# Side-chain replacements in a minibinder against aspartate 1-decarboxylase

The target was aspartate 1-decarboxylase from Thermoactinomycetaceae, an enzyme that makes beta-alanine. Its site consisted mostly of beta strands, bordered by loops and helical segments. The 77-residue binder met it with one strand, two helices and adjoining loops.

Target sequence: MLHMTCKGKIHRARVTEANLDYVGSISIDEQLMEAASIRPFEMVQINGLRSAQTWQTYTIPAPYGSGEICVNGPPAHLFRVGDLVIILSVGFFTESDLERFQHRTVLVDEQNHLVDVKTYTRQSAHHIRGGEGK

Starting binder: RTLELEVTYFPDEDEDDDSLDNRLMRDFLQEMYDVGQELLDEILEEVDDDVSDAEIAAMLAQRITAYWMSQQGNFFQ

Backbone model:
């Protein structure tokens, strides 16, 4: 059995800046990245809650504790300052590696400052396997 | 040879299963599963029986990551 898992999530953070003049990336407060086990330059999925807009890009650390969530490059058209987003990181695990793993969901206030980190074990995990996903 | 892929995730317990938060997460992970399954099938056709499951997992992770990177910027196409 091979496992792909959502290893970390930043839940309902707000976009603080959108810049069209850069190569596609997302700058994220390093405190939030560390709390969610998201490494610099790692690929993430970004789900926008205003219009169900989605984007995949790599991370760049922003100043620790800044609350920065900056969308860079042409996909910035899909996001506005103040938009709520969910940022998801995916990891790949063998069965034995998964036993040592804890999922981390990072909760923030209205200024994107860290409020809490919820940890989850395999007992609360949901699964997608075999079939078309119905 | 049979080797299975499973996606695991943790929905927001404060939201309904049908909430936008959870639906977008499931839709993304369903796509990653579907792509991952296709790539796994390709890998299993290419490798000899003596390639370990750990090696196959590493190959799959690399190919899924490459697929994911190829999707960067698709919002403009």
């Amino acid at each position: 059995m091979l496992h792909m898992t959502c290893k970390g999530k930043i839940h309902r953070a707000r976009v603080t800046e959108a810049n069209l003049d850069y190569v596609g990336s997302i700058s994220i407060d390093e405190q939030l990245m560390e709390a969610a086990s998201i490494r610099p330059f790692e690929m993430v999925q970004i789900n926008g809650l205003r219009s169900a807009q989605t984007w995949q890009t790599y991370t760049i650390p922003a100043p620790y504790g800044s609350g920065e969530i900056c969308v860079n490059g042409p996909p910035a058209h899909l996001f506005r300052v103040g938009d709520l987003v969910i940022i998801l990181s995916v990891g790949f695990f063998t069965e034995s590696d998964l036993e040592r793993f804890q999922h981390r969901t990072v909760l923030v206030d209205e200024q994107n400052h860290l409020v809490d980190v919820k940890t989850y074990t395999r007992q609360s995990a949901h699964h997608i396997r075999g079939g078309e996903g119905k | 040879r049979t080797l299975e892929l499973e996606v695991t995730y943790f929905p927001d317990e404060d939201e309904d299963d049908d909430s936008l938060d959870n639906r977008l997460m499931r839709d993304f992970l369903q796509e990653m599963y579907d792509v991952g399954q296709e790539l796994l099938d390709e890998i299993l056709e290419e490798v000899d029986d003596d390639v370990s499951d750990a090696e196959i997992a590493a190959m799959l992770a690399q190919r899924i990551t490459a697929y994911w990177m190829s999707q960067q910027g698709n919002f403009f196409q």

All structures and effects on binding were predicted by computer rather than measured. Each design was compared with the baseline, meaning the best binder up to that point.

## 1. Glu4 to Pro

Replacing binder Glu4 with Pro was predicted to be neutral, so the baseline stayed. Both residues lay against target Met1 and made a backbone hydrogen bond with target Leu2, suggesting that this strand position did not need its carboxylate.

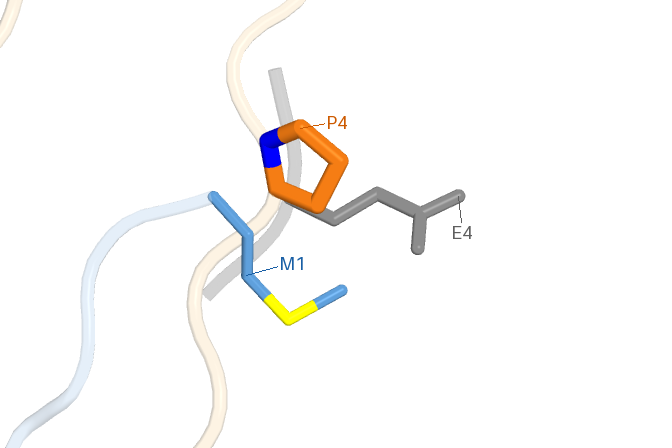
Glu4 to Pro beside target Met1, with the old side chain gray, the new one orange and the target blue. The close-ups each come from a single predicted structure, whose polar contacts are dashed; only those that persist from model to model count as bonds in the text.

## 2. Val7 to Tyr and Phe75 to Val

Val7 to Tyr with Phe75 to Val came out behind in the prediction and was dropped. In the binder strand, Tyr7 still touched target Met4 but lost valine's contact and backbone hydrogen bond with target Ile128. In the terminal loop, Val75 kept target Pro75 and Leu78 but lost Trp55. The bulky tyrosine may have disturbed strand pairing, though the two effects were not separated.

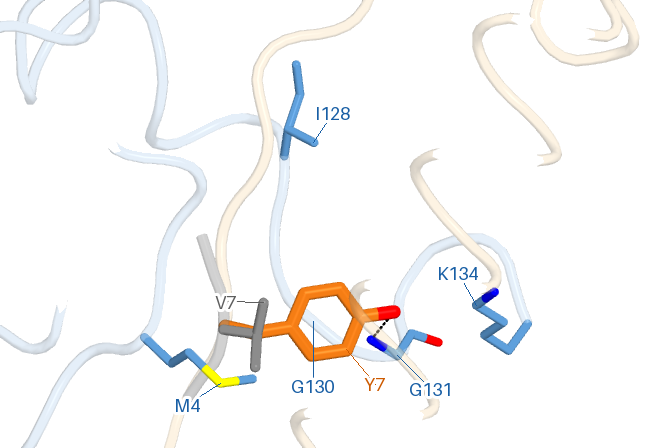
Val7 to Tyr with target Met4, Ile128 and Gly130.

## 3. Leu29 to Phe

Leu29 to Phe was predicted to stabilize the complex and entered the baseline. From the binder's first helix, leucine had only grazed target Val90 and Ile128, whereas phenylalanine settled against Cys6 and Val90. The larger ring probably filled spare room on this nonpolar surface.

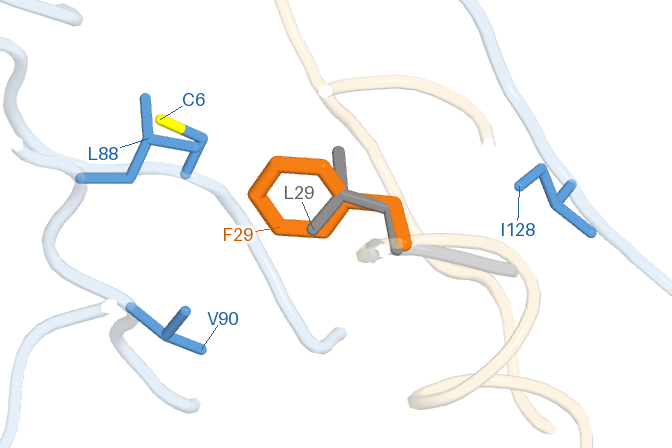
Leu29 to Phe among target Cys6, Leu88, Val90 and Ile128.

## 4. Tyr33 to His and Gln72 to His

With Tyr33 to His and Gln72 to His, predicted binding was unchanged, and neither was kept. In the first helix, His33 stayed against target Ile128 and Arg129, its hydrogen bond shifting from the backbone of Gly130 to that of Arg129. In the second helix, His72 gave up hydrogen bonds to target Gly24 and Thr57 and only brushed Gln56. Those bonds were apparently dispensable or compensated.

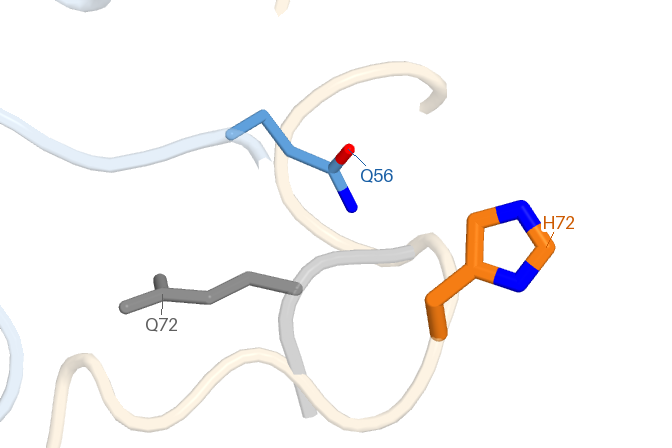
Gln72 to His near target Gln56, with the old binder overlaid on the new pose.

## 5. Leu3 to Ala and Leu5 to Arg

Leu3 to Ala plus Leu5 to Arg was predicted to be deleterious and was discarded. Just before the binder strand, Ala3 lost contact with target Leu2. Within it, Leu5 had rested on target Leu2 and Met4, while arginine made only glancing contacts. Binder Glu4 also lost its backbone bond to target Leu2, so one or both leucines probably helped hold this end down.

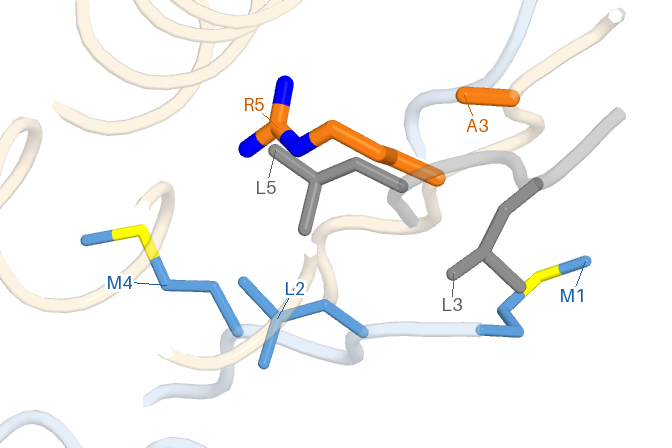
Leu3 to Ala and Leu5 to Arg beside target Met1, Leu2 and Met4.

## 6. Trp68 to Met

Trp68 to Met improved predicted binding and was carried forward. This second-helix position kept target Met43 and Gln56 while exchanging Val90 for Val44. A flexible chain may have fitted better than the rigid indole, although contacts also shifted at binder Thr8, leaving the cause uncertain.

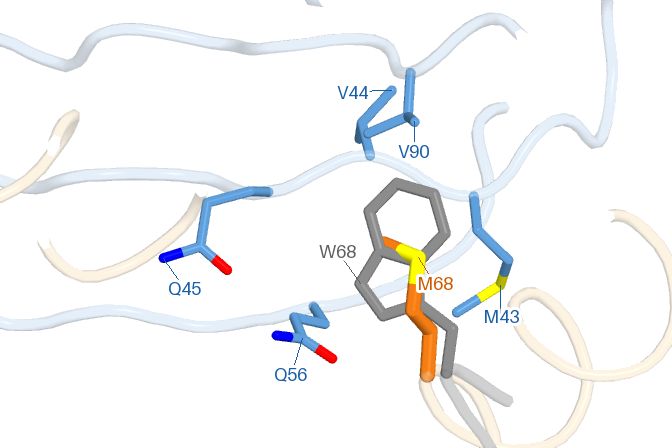
Trp68 to Met with target Met43, Val44, Gln56 and Val90.

## 7. Met32 to Lys

Met32 to Lys was predicted to destabilize the complex, so methionine stayed. Both side chains reached target Met4 from the first helix. The likely cost was placing a charge against a nonpolar neighbour, where it would shed water without gaining a partner.

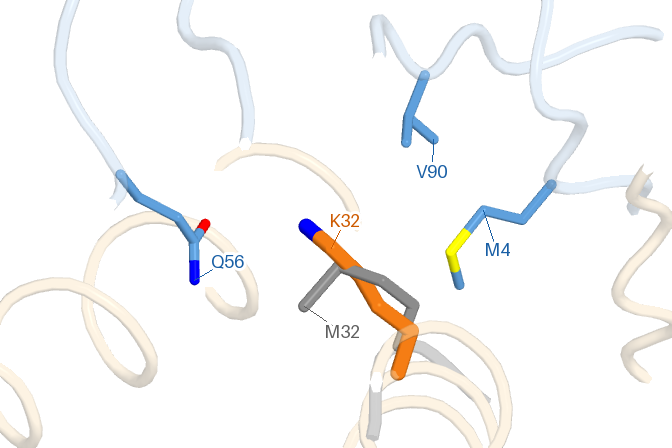
Met32 to Lys near target Met4, Gln56 and Val90.

## 8. Gln72 to Gly

Gln72 to Gly was predicted to be harmless, and the baseline stood. Glutamine had touched target Trp55 and hydrogen-bonded to Thr57; glycine made just a backbone hydrogen bond to Trp55. The side chain seemed to add little, perhaps because its bond merely replaced one to water.

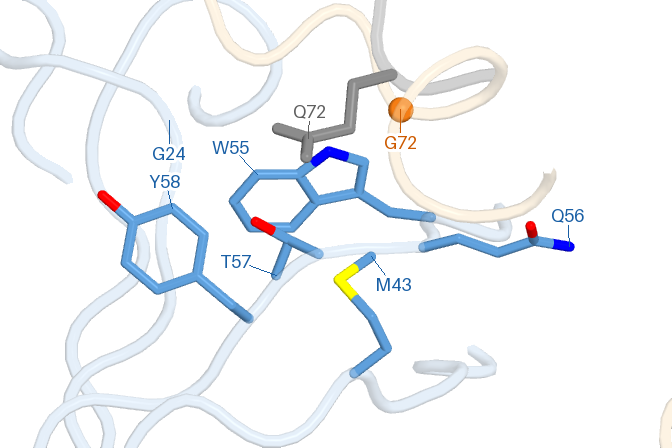
Gln72 to Gly with target Trp55, Gln56 and Thr57.

## 9. Gln72 to Asn

Gln72 to Asn came out level in the prediction and was not adopted. The shorter amide lost target Thr57, lay against Trp55 and Gln56, and hydrogen-bonded to the Gln56 backbone. One polar arrangement appeared to serve as well as the other.

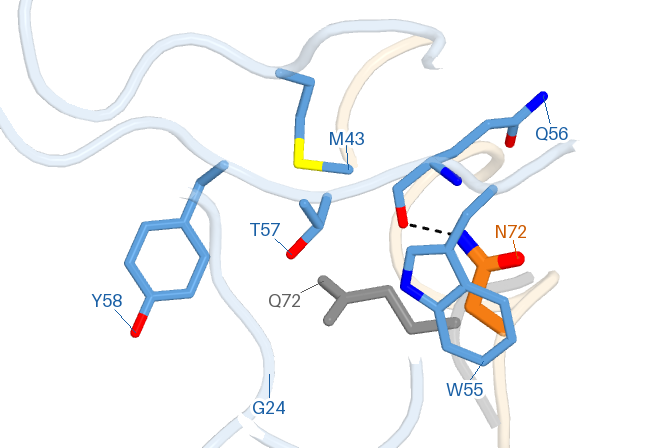
Gln72 to Asn beside target Trp55, Gln56 and Thr57.

## 10. Leu20 to Phe

Leu20 to Phe reduced predicted binding and was set aside. Early in the first helix, the ring retained leucine's contacts with target Leu49 and Ala52 and added Ser51, so the local contacts did not explain the result. Binder Thr8 lost a backbone hydrogen bond to target Thr5, hinting that the extra bulk shifted the binder.

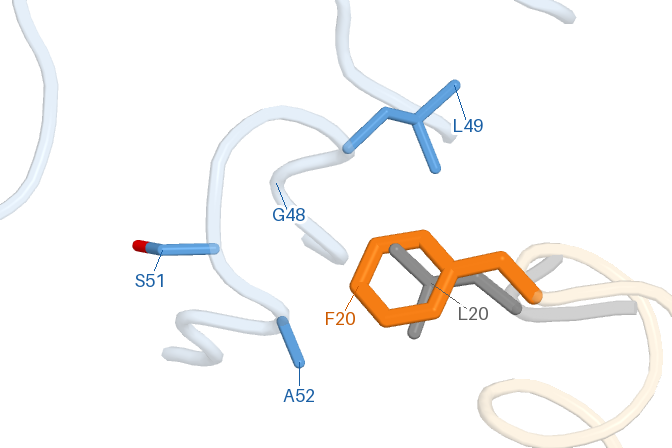
Leu20 to Phe with target Leu49, Ser51 and Ala52.

## 11. Asp21 to Glu and Met25 to Glu

Together, Asp21 to Glu and Met25 to Glu were predicted to be beneficial, and both joined the baseline. Glu21 kept aspartate's contact with target Ile86 and added a hydrogen bond to His11 and a salt bridge to Arg12. One turn along the first helix, Met25 had only skimmed the target, whereas Glu25 formed a salt bridge with target Lys9 and leaned on Leu88. Long acidic side chains plausibly suited this basic patch, but neither replacement was tested alone.

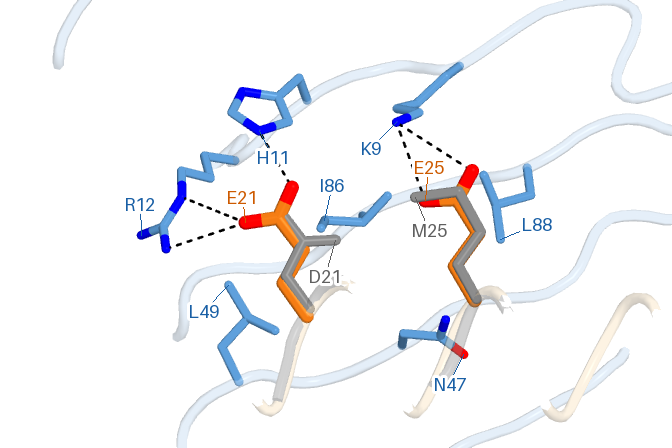
Asp21 to Glu and Met25 to Glu with target Lys9, His11, Arg12, Ile86 and Leu88.

## 12. Phe75 to Ile

Phe75 to Ile left predicted binding unchanged and was not retained. Phenylalanine had touched target Trp55, Pro74, Pro75 and Leu78, while isoleucine found no lasting partner. These contacts from the binder's tail apparently contributed little.

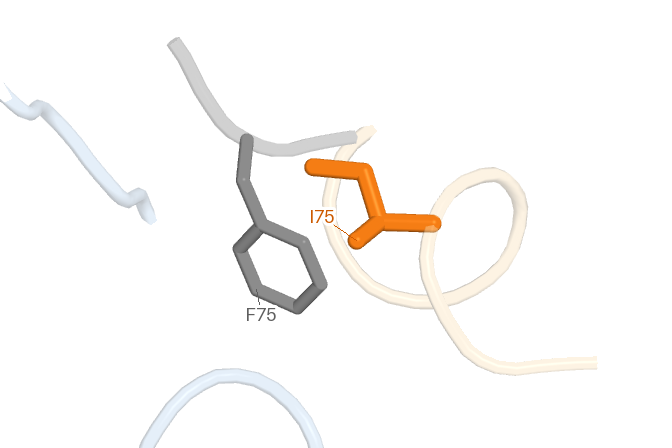
Phe75 to Ile, with the old binder overlaid on the new pose and no target residue close enough to draw.

## 13. Phe10 to Leu

Phe10 to Leu was predicted to be harmful, so phenylalanine remained. In the loop after the binder strand, leucine preserved the backbone hydrogen bond to target Lys9 and contacts with His103, Tyr120, Ser124 and Ala125. It no longer reached target Phe101 or Thr121, suggesting that this aromatic-lined pocket needed the full ring.

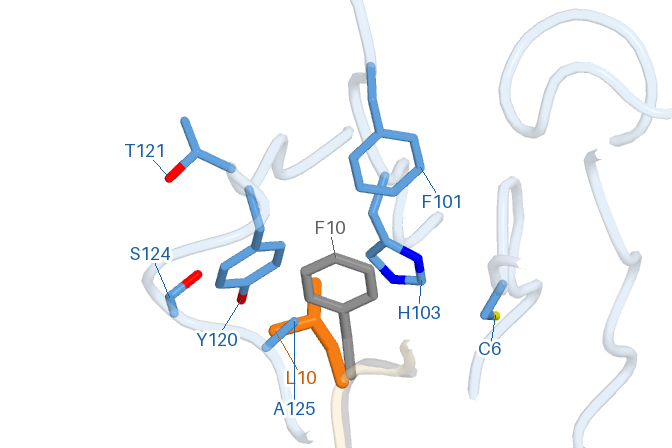
Phe10 to Leu among target Phe101, His103, Tyr120 and Thr121.

## 14. Met32 to Ile

Met32 to Ile was predicted to be neutral, leaving the baseline as it was. Isoleucine kept target Met4 but lost Val90. Considered alongside lysine, this suggested that nonpolar character mattered more here than exact shape.

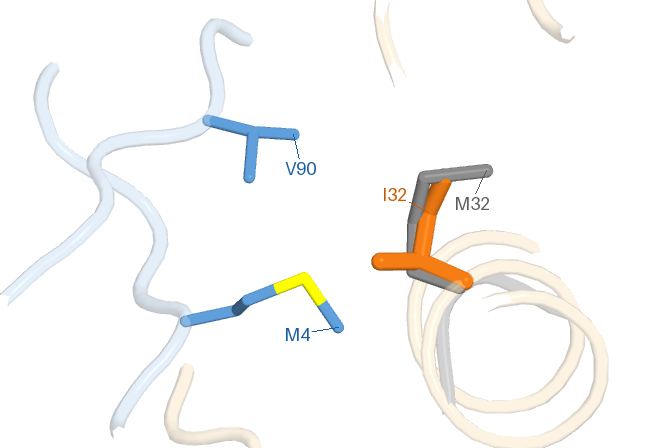
Met32 to Ile beside target Met4 and Val90.

## 15. Glu6 to Arg and Leu24 to Pro

Glu6 to Arg with Leu24 to Pro came out far behind in the prediction and was rejected. Binder Arg6 maintained strand pairing but lost glutamate's salt bridge to target Arg122, hydrogen bonds to His3 and His127, and contact with Arg129. Binder Pro24 still touched target Asn47 and Ala52, but proline lacks the backbone NH that a helix uses for hydrogen bonding. Charge repulsion, strain in the first helix or both could have been responsible.

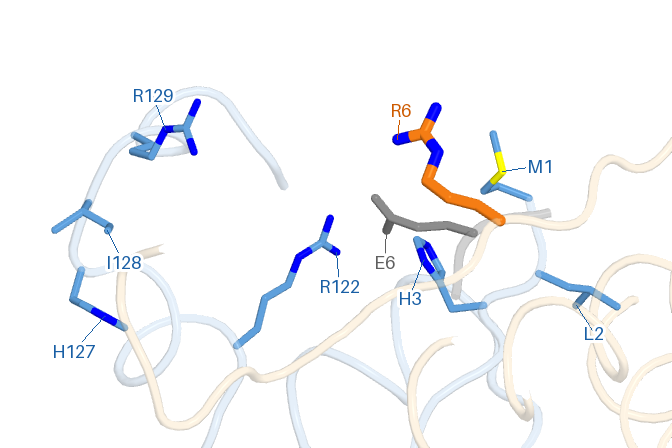
Glu6 to Arg with target His3, Arg122, His127 and Arg129.

## 16. Gln72 to Gly

Gln72 to Gly, now on the baseline carrying Glu21 and Glu25, was again predicted to be neutral and was not kept. The hydrogen bond to target Thr57 disappeared while the backbone bond to Trp55 persisted, further evidence that this side chain was optional.

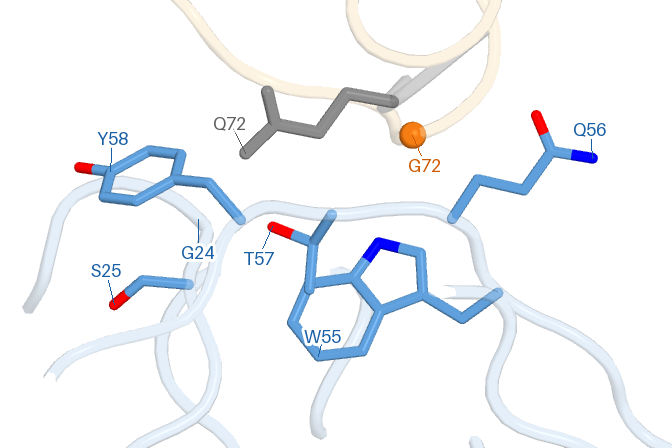
Gln72 to Gly near target Gly24, Trp55 and Thr57.

## The final design and what the predictions favor

The best design carried Asp21 to Glu, Met25 to Glu, Leu29 to Phe and Trp68 to Met. It came out far ahead of the starting binder in the prediction, with a confidently modelled interface.

Final binder: RTLELEVTYFPDEDEDDDSLENRLERDFFQEMYDVGQELLDEILEEVDDDVSDAEIAAMLAQRITAYMMSQQGNFFQ

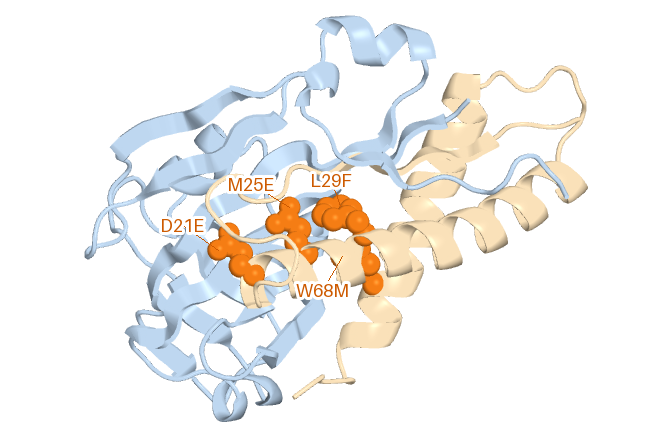
The final complex, with the target pale blue, the binder pale orange and side chains that differ from the start as orange spheres.

The predictions favored a binder strand at positions 4 to 9, paired with target Leu2, Met4 and Cys6 on one side and His126 and Ile128 on the other. Around it, they favored nonpolar binder residues: leucines at 3 and 5, phenylalanines at 10 and 29, Met or Ile at 32, and Met over Trp at 68. Glutamates at binder positions 6, 21 and 25 matched target Arg122, Arg12 and Lys9 respectively, although that evidence came entirely from paired replacements. Binder positions 4, 72 and 75 tolerated change.

In the binder, the predictions argued against lysine at 32, a smaller side chain at 10 and an aromatic ring at 20. With less certainty about the individual causes, they also disfavored removing the leucines at 3 and 5, tyrosine at 7, a positive charge at 6 and proline within the first helix.